The binder covers a patch of strands and loops on a Bacillales response regulator, possibly a single domain of the full protein. The patch mixes acidic side chains with aromatic and aliphatic ones, and the 92-residue helical minibinder meets it mainly through its first helix. All structures and binding effects here are computed, and none has been measured.

Target sequence: MKIHLTINSALEETEIHIHAKEYNEHIEKLMKQLQAVQTTMLDGYLQQEIHLIKITDIYSVYAEGAKVFLQTEEQEFESKRKLYELEAQLAKDFARVSKSTLVNINKISSIQMGKIGATELLLENDVSIHVSRKYLKELKRQLGIGREL

Starting binder: MEKKEEIKRFKKLLLKLYIQLREMKEQGASPEDWKRKVKEFFAAYPEESKGKMSSPVKPFLRAIFDVIMKTTNIEEAIEFIEEALEEVRKKQ

The predicted pose of the binder on its target:
Amino acid sequence: MKIHLTINSALEETEIHIHAKEYNEHIEKLMKQLQAVQTTMLDGYLQQEIHLIKITDIYSVYAEGAKVFLQTEEQEFESKRKLYELEAQLAKDFARVSKSTLVNINKISSIQMGKIGATELLLENDVSIHVSRKYLKELKRQLGIGREL
Amino acid sequence: MEKKEEIKRFKKLLLKLYIQLREMKEQGASPEDWKRKVKEFFAAYPEESKGKMSSPVKPFLRAIFDVIMKTTNIEEAIEFIEEALEEVRKKQ
């Protein structure tokens, strides 16, 4: 298999072109590997642009009205996926903390337990996110906090 | 280069405020509570980067803070911050 890499600073996005005589098992395996790379990134929309966003750069996902947003340190993007779809896709590294919000577990700086069971998450971008009571038990399980199950 | 870093830091402040206030709006936070959080974010803004009195960002920081503190309507504060973010993005 020949591999060519061309760097062109005028390109707005990385392109992968596959030229093959036939769709065989080797191509199928390659496509699965490329899909795995794609699952480490999400498409995010900003105005008329489509950005590929590393999942590791996302602090939180939230839904407002019919729209869903991906929040990074420097920019907010719209997602065309629904919150429940992103919850399933990102289940390894994100936790649902409310009806409207997913939080990247790897971006939590601290967890503040308040009176009456109120819980707030401080993220590495200094944003504090409230954890709804309905979701608190599962969040604790995902974080390994409290009594182990 | 230094100006670009200052603008980037300013954009990060605006984004953090925007995200934080939308969260607090969803939680029904009082004006006392969300204004306290705004004050915390502005107080934490890097004072070390303010060593130069000719900072192009400092007058805008103060103006934005004053506007946010005048209203008790969190939606108005959020909309103002959103507009400020749009303006910063256009200049990059």
């Amino acid at each position: 298999m020949k591999i060519h890499l061309t760097i062109n600073s005028a390109l707005e996005e990385t392109e992968i072109h596959i030229h093959a005589k036939e769709y065989n098992e080797h191509i199928e395996k390659l496509m699965k590997q490329l899909q795995a790379v794609q699952t480490t990134m999400l498409d995010g929309y900003l105005q008329q642009e489509i950005h590929l966003i590393k999942i590791t750069d996302i602090y939180s996902v939230y839904a407002e009205g019919a729209k869903v947003f991906l929040q990074t340190e420097e920019q907010e993007f719209e997602s065309k996926r629904k919150l429940y779809e992103l919850e399933a896709q990102l289940a390894k590294d994100f936790a649902r903390v409310s009806k409207s919000t997913l939080v990247n577990i790897n971006k939590i700086s601290s967890i503040q337990m308040g009176k009456i069971g109120a819980t707030e998450l401080l993220l590495e971008n200094d944003v504090s996110i409230h954890v709804s009571r309905k979701y608190l038990k599962e969040l604790k399980r995902q974080l390994g906090i409290g009594r182990e199950l | 280069m230094e100006k670009k870093e200052e603008i980037k830091r300013f954009k990060k402040l605006l984004l953090k405020l925007y995200i934080q206030l939308r969260e607090m709006k969803e939680q029904g936070a009082s004006p006392e509570d969300w204004k306290r959080k705004v004050k915390e974010f502005f107080a934490a803004y890097p004072e070390e980067s303010k060593g130069k009195m000719s900072s192009p960002v400092k007058p805008f920081l103060r103006a934005i803070f004053d506007v946010i503190m005048k209203t008790t309507n969190i939606e108005e504060a959020i909309e103002f911050i959103e507009e400020a973010l749009e303006e910063v993005r256009k200049k990059q």

Each trial modifies the running best. Replaced residues always belong to the binder and lie in helix 1 unless noted.

## Trial 1: Glu26Leu

Glu26 has no steady contact with the target. With Glu26Leu, the predicted interface is better than that of the starting design, and the replacement is kept. Leucine only grazes target Ser100, so the benefit may come from removing a negative charge near target Glu64.

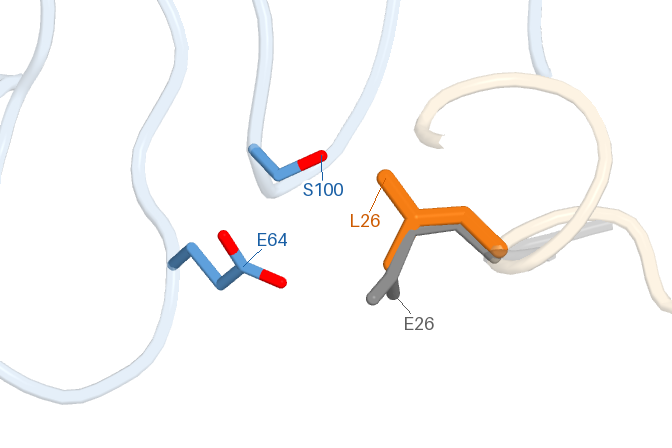
Glu26Leu near Glu64 and Ser100, with the old side chain gray, the new one orange and target residues blue. Dashes in these pictures mark polar contacts in a single prediction; the text goes by what most predictions agree on, which may be fewer bonds.

## Trial 2: Leu15Phe and Glu23His

Leu15 rests against target Glu74 and Gln75, while Glu23 touches target Ile129 and hydrogen-bonds to the His130 backbone. Together the replacements strengthen the predicted interaction, and both carry forward. Phe15 spans target Glu73 through Glu76, and His23 trades the hydrogen bond for contact with target Tyr62. Broader coverage by the rings may help, though neither can be credited alone.

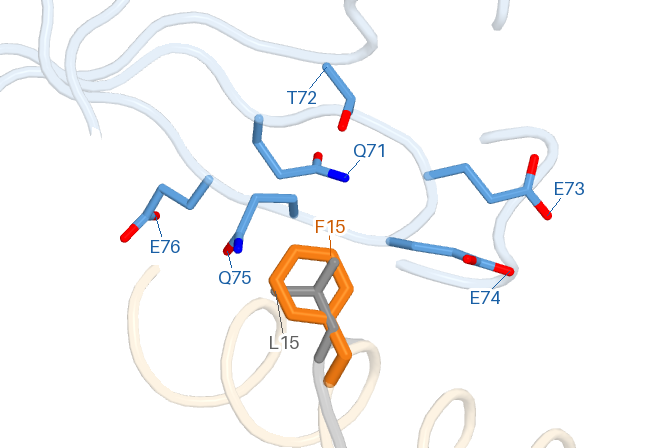
Leu15Phe beside target residues Gln71 through Glu76.

## Trial 3: Gln20Ile and Lys37Glu

Gln20 lies against target Val127 and Ser128 and hydrogen-bonds to the latter's backbone. Lys37, in helix 2, brushes the same serine. Predicted binding after these replacements is far weaker. Ile20 keeps only the Val127 contact, and Glu37 has no steady partner. The lost hydrogen bond and the added acid near target Asp126 are both plausible causes.

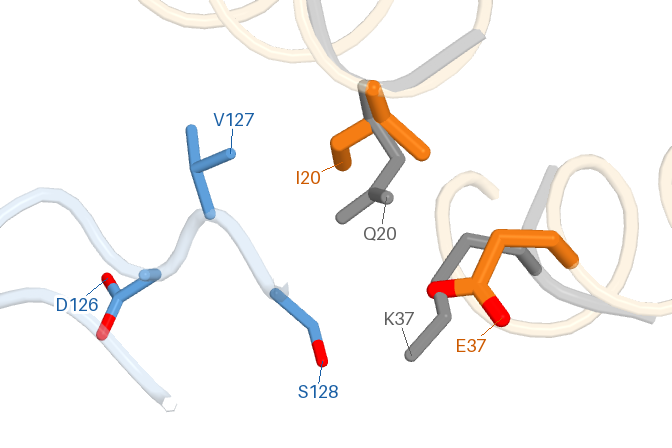
Gln20Ile and Lys37Glu with target Asp126, Val127 and Ser128.

## Trial 4: Gln20Asn

Gln20 again starts with its hydrogen bond to the target's Ser128 backbone. Given asparagine here, the binder is expected to bind about as well, so glutamine stays. Asn20 bonds to the backbone of both Asp126 and Ser128 and still touches Val127, suggesting that either amide suits this strand.

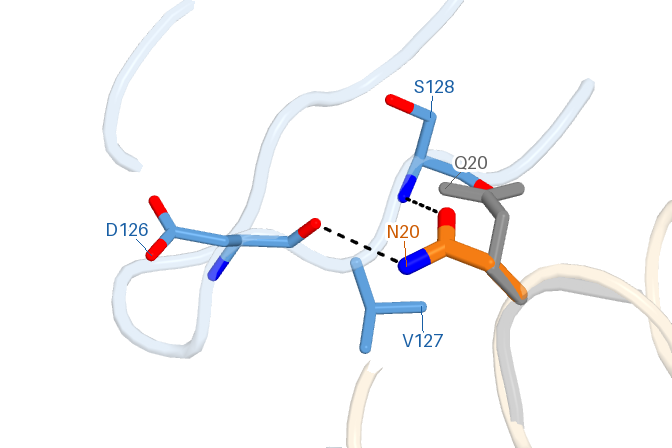
Gln20Asn beside target Asp126, Val127 and Ser128.

## Trial 5: Gln20Glu and Arg22Lys

Gln20 contacts target Val127 and Ser128, while Arg22 leans on target Tyr62 and forms salt bridges with Glu64 and Glu76. With both replaced, the modelled binder holds the target less firmly. Glu20 keeps the backbone hydrogen bond and Lys22 keeps both bridges, but binder Lys16 loses its bridge to target Asp126. The new acid may disturb that pairing, although lysine's part cannot be separated.

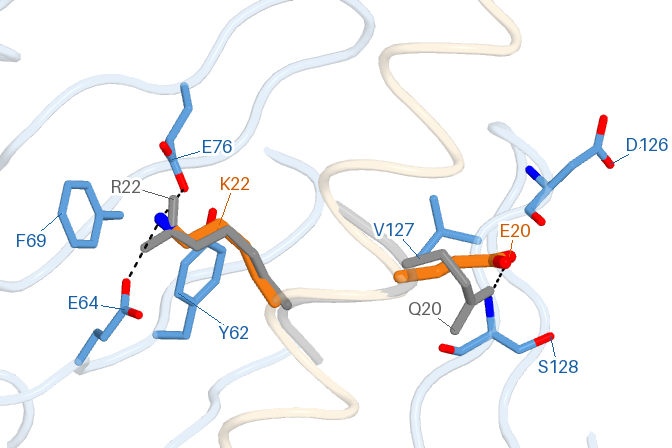
Gln20Glu and Arg22Lys with target Tyr62, Glu64, Glu76 and Asp126 through Ser128.

## Trial 6: Arg22Asn

Arg22 bridges target Glu64 and Glu76 alongside Tyr62. After Arg22Asn, predicted binding stays about level, and arginine remains. Asn22 retains only the Tyr62 contact, but new hydrogen bonds join binder Tyr18 to target Glu76 and binder His23 to target Ser60. These may offset the missing salt bridges.

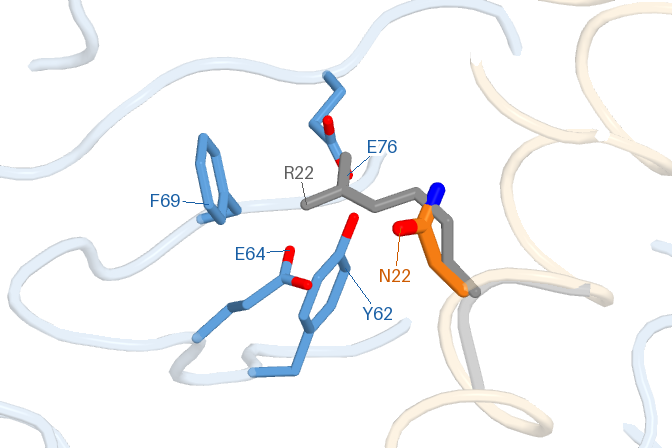
Arg22Asn among target Tyr62, Glu64, Phe69 and Glu76.

## Trial 7: Phe15Tyr

Phe15 covers target Glu73 through Glu76. The predicted interface with Phe15Tyr improves on the running best, and tyrosine carries forward. It hydrogen-bonds to the target backbone at Thr72 and Gln75, while binder Lys37 gains a bond to target Ser128 and binder Phe41 meets target Asp126. The added hydroxyl suits a loop with exposed backbone, but the gain could also come from those distant contacts.

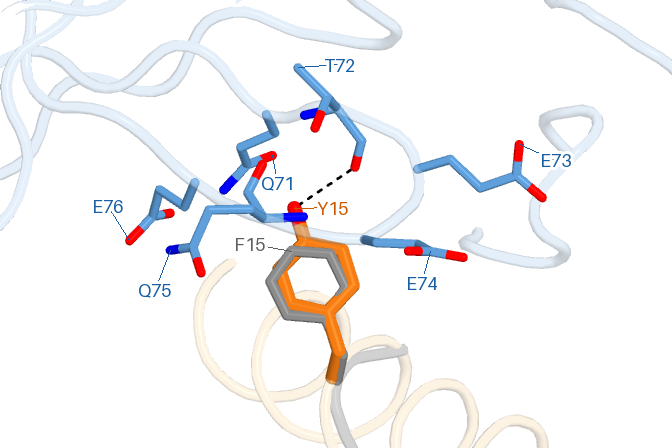
Phe15Tyr against target Gln71 through Glu76.

## Trial 8: Phe41His

Phe41, in helix 2, sits against target Asp126. Phe41His leaves the computed interaction neither clearly stronger nor weaker, and it is not adopted. Histidine makes the same contact, so a more polar ring appears to be tolerated.

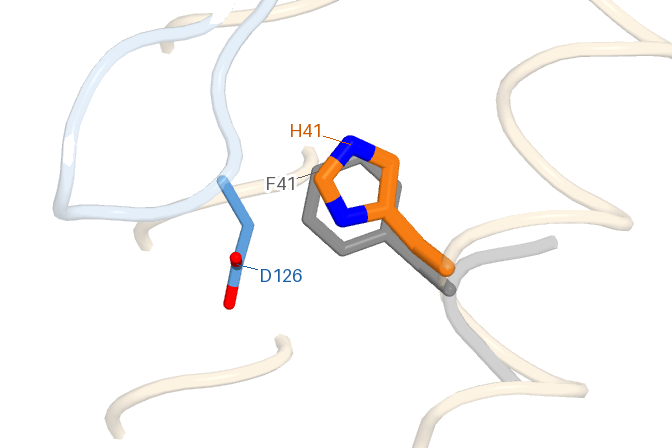
Phe41His next to target Asp126.

## Trial 9: Tyr15Lys and Gln20Met

Tyr15 bonds to the target backbone at Thr72 and Gln75, and Gln20 does so at Ser128. Predicted binding after the two replacements is far weaker. The model cannot place this binder reliably, so its contacts are unknown. Giving up backbone bonds at both sites may be too costly, but that is conjecture.

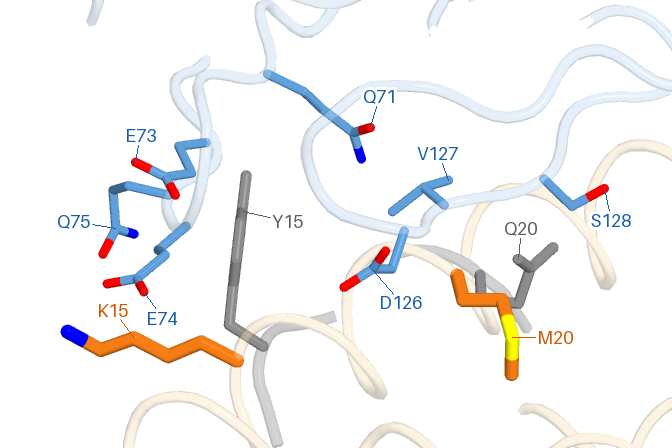
Tyr15Lys and Gln20Met, with target Glu73 through Gln75 and Asp126 through Ser128.

## Trial 10: Tyr15Gly

Tyr15 lies along the target loop from Thr72 to Gln75. Given glycine instead, the binder is expected to bind much as before, and tyrosine stays. Gly15 hardly reaches target Glu74, but binder Lys16 gains a salt bridge to target Glu73 and binder Tyr18 settles against target Glu76. Neighbors may be compensating, and the ring appears dispensable here.

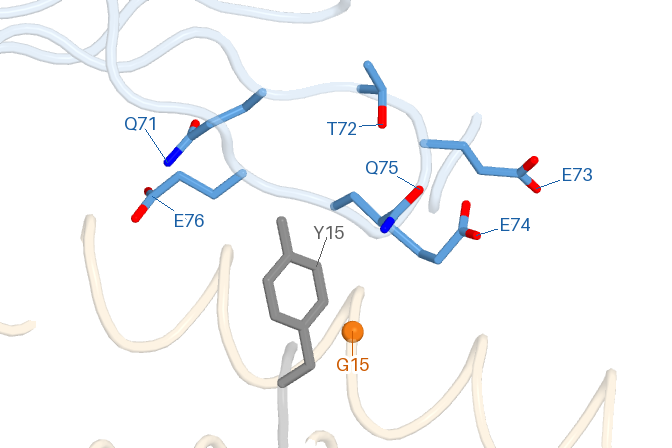
Tyr15Gly beside target Gln71 through Glu76.

## Trial 11: Lys12Asn and Phe41Tyr

Lys12 forms salt bridges with target Glu73 and Glu74, and Phe41 in helix 2 touches target Asp126. With this pair, the modelled binder holds about as firmly, so neither replacement is kept. Asn12 only skims Glu74, which binder Lys8 now bridges, and Tyr41 bonds to the Asp126 backbone. These gains may balance the losses.

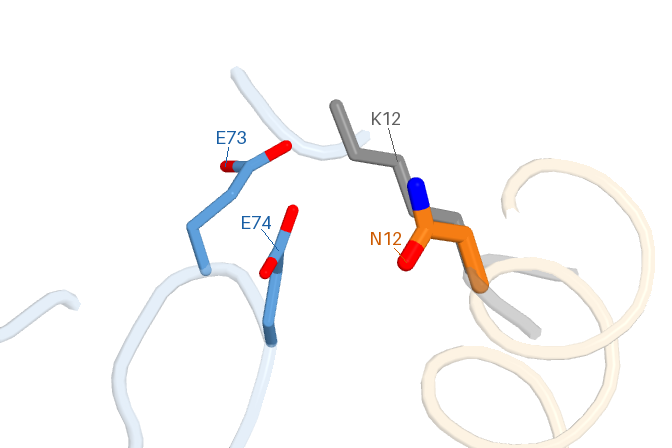
Lys12Asn near target Glu73 and Glu74.

## Trial 12: Arg22Leu

Arg22 contacts target Tyr62 and pairs with Glu64 and Glu76. With Arg22Leu, predicted binding goes down. Leucine still touches Tyr62 but loses both salt bridges, and binder Lys12, Tyr15 and Gln20 also shed contacts. Since asparagine was tolerated without the bridges, the likelier problem is a nonpolar side chain between two acids.

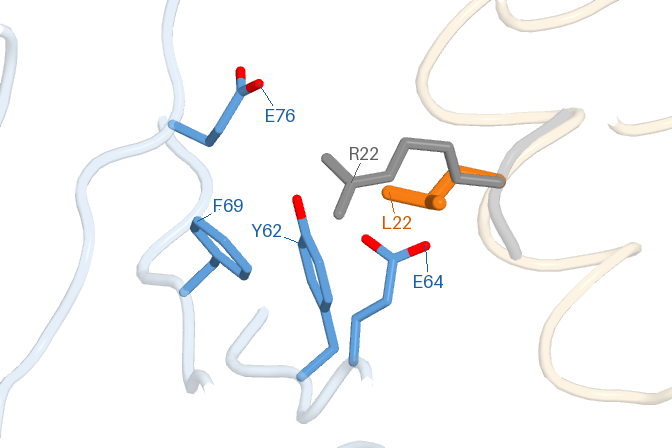
Arg22Leu among target Tyr62, Glu64, Phe69 and Glu76.

## Trial 13: Lys12Arg

Lys12 pairs with target Glu73 and Glu74. The predicted interface with Lys12Arg is roughly equal to that of the running best, which keeps lysine. Arginine bridges only Glu74, suggesting that the exact pairing at this loop matters little.

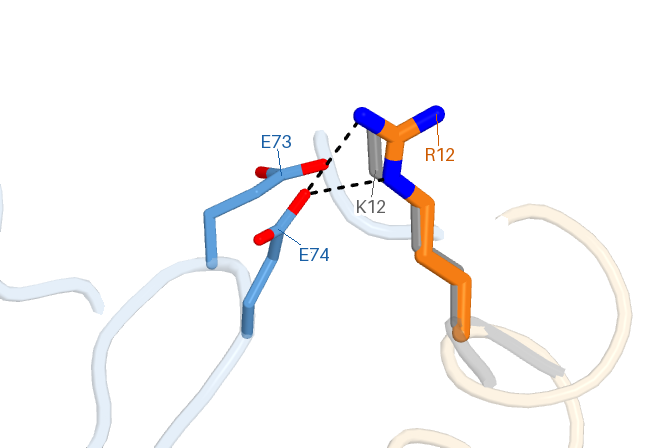
Lys12Arg facing target Glu73 and Glu74.

## Trial 14: Ile19Ala and Gln27Phe

Ile19 sits against target Gln71 and Val127, and Gln27 against target His130. Relative to the running best, the pair makes the computed interaction stronger, and both are adopted. Ala19 has only faint contact with its old partners, while Phe27 lies on His130. New hydrogen bonds link binder Tyr18 to target Glu76 and binder Arg22 to target Tyr62. Alanine may let the helix settle, or the ring may suit histidine better; the trial cannot distinguish these.

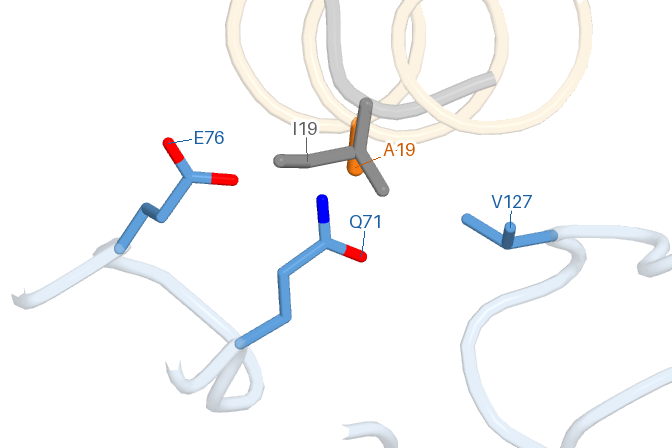
Ile19Ala near target Gln71, Glu76 and Val127.

## Trial 15: Gln20Tyr and Phe27Gln

Gln20 bonds to the target's Ser128 backbone, and Phe27 rests on target His130. Binding after these replacements is predicted to be far weaker. Tyr20 covers target Asp126 through Ser128 without the hydrogen bond, and Gln27 still touches His130. Binder Lys37 and Phe41 lose their contacts with that strand, perhaps because tyrosine crowds them, though removing the Phe27 ring may also contribute.

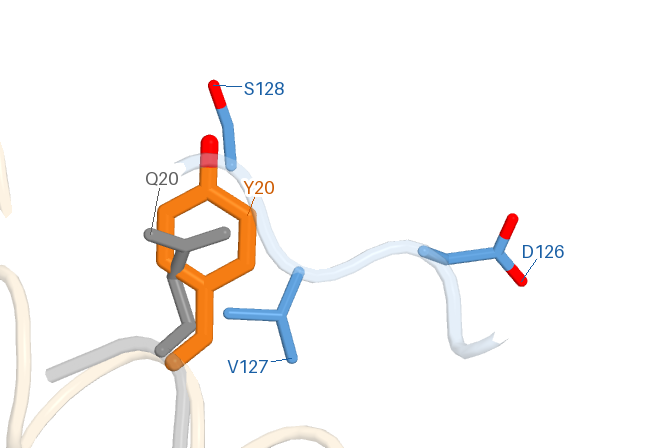
Gln20Tyr over target Asp126, Val127 and Ser128.

## Trial 16: Tyr15Phe

Tyr15 covers target Glu73 through Glu76 and bonds to the Thr72 and Gln75 backbone. Given phenylalanine, the binder is expected to bind about equally well, so tyrosine remains. Phe15 covers the same residues without the hydrogen bonds. The advantage of tyrosine in trial 7 therefore seems to depend on the surrounding design.

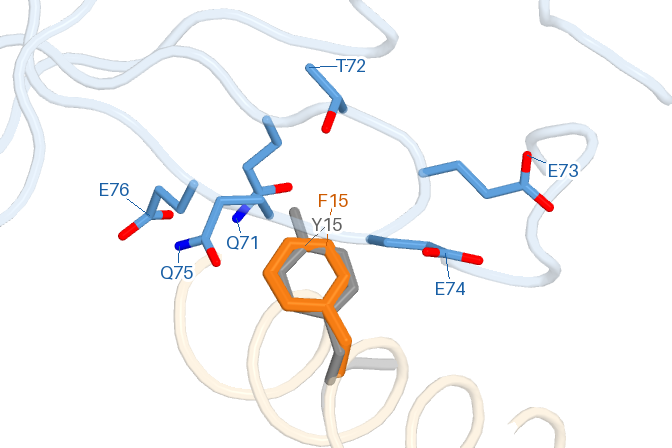
Tyr15Phe against target Gln71 through Glu76.

## Trial 17: Arg22Phe and Arg89Tyr

Arg22 bonds to target Tyr62 and bridges Glu64 and Glu76. Arg89, in helix 5, bonds to target Gln75 and the Glu74 backbone. With both replaced, the modelled binder holds far less firmly. Phe22 touches Tyr62 and Glu64 without polar bonds, and Tyr89 only brushes its loop. Removing two positive charges from an acidic face probably hurts, though neither replacement is isolated.

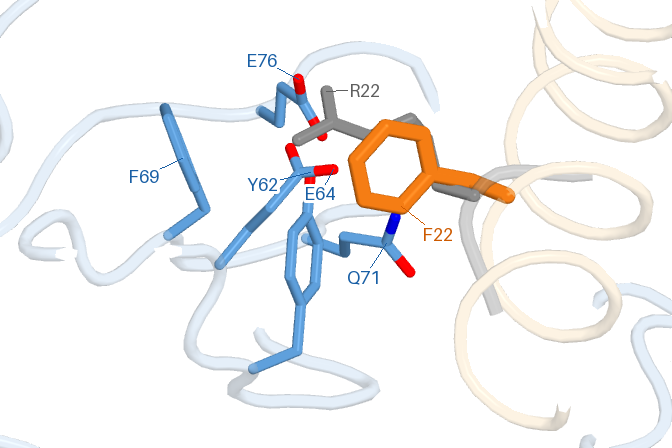
Arg22Phe among target Tyr62, Glu64, Phe69, Gln71 and Glu76.

## The resulting design

The overall best comes from trial 14 and differs from the start by Leu15Tyr, Ile19Ala, Glu23His, Glu26Leu and Gln27Phe. Its predicted binding is far better than the starting design's, and its interface is modelled with confidence.

Final binder: MEKKEEIKRFKKLLYKLYAQLRHMKLFGASPEDWKRKVKEFFAAYPEESKGKMSSPVKPFLRAIFDVIMKTTNIEEAIEFIEEALEEVRKKQ

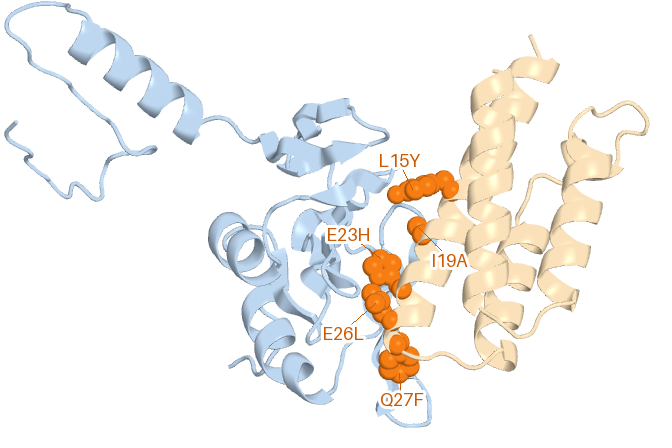
The whole final complex, with the target pale blue, the binder pale orange and the changed side chains as orange spheres.

## What this target wants

The predictions favor an amide at binder position 20, glutamine or asparagine, bonding to the target backbone at Ser128. Every other residue tried there weakens predicted binding, though always alongside a second replacement. At position 22, facing target Tyr62, Glu64 and Glu76, they favor arginine or the polar asparagine over leucine. Nearby, leucine at 26 is preferred to glutamate.

Binder His23, which ends up contacting target Ser60, Tyr62, Gln71 and Ile129, is favored in combination with a ring at 15. Likewise, a small residue at 19 and phenylalanine at 27, on target His130, are supported only as a pair. Tyrosine at 15 fits the target's Thr72 to Gln75 loop, but phenylalanine and even glycine can match it, and positions 12 and 41 also tolerate change.

Binder Lys16, Lys25, Lys37 and Arg89 supply polar contacts to target Asp126, Glu64, Ser128 and Gln75, respectively, though none is tested alone. The predictions argue against adding acids near the target's carboxylates, putting nonpolar side chains at 22, or giving up the amide at 20.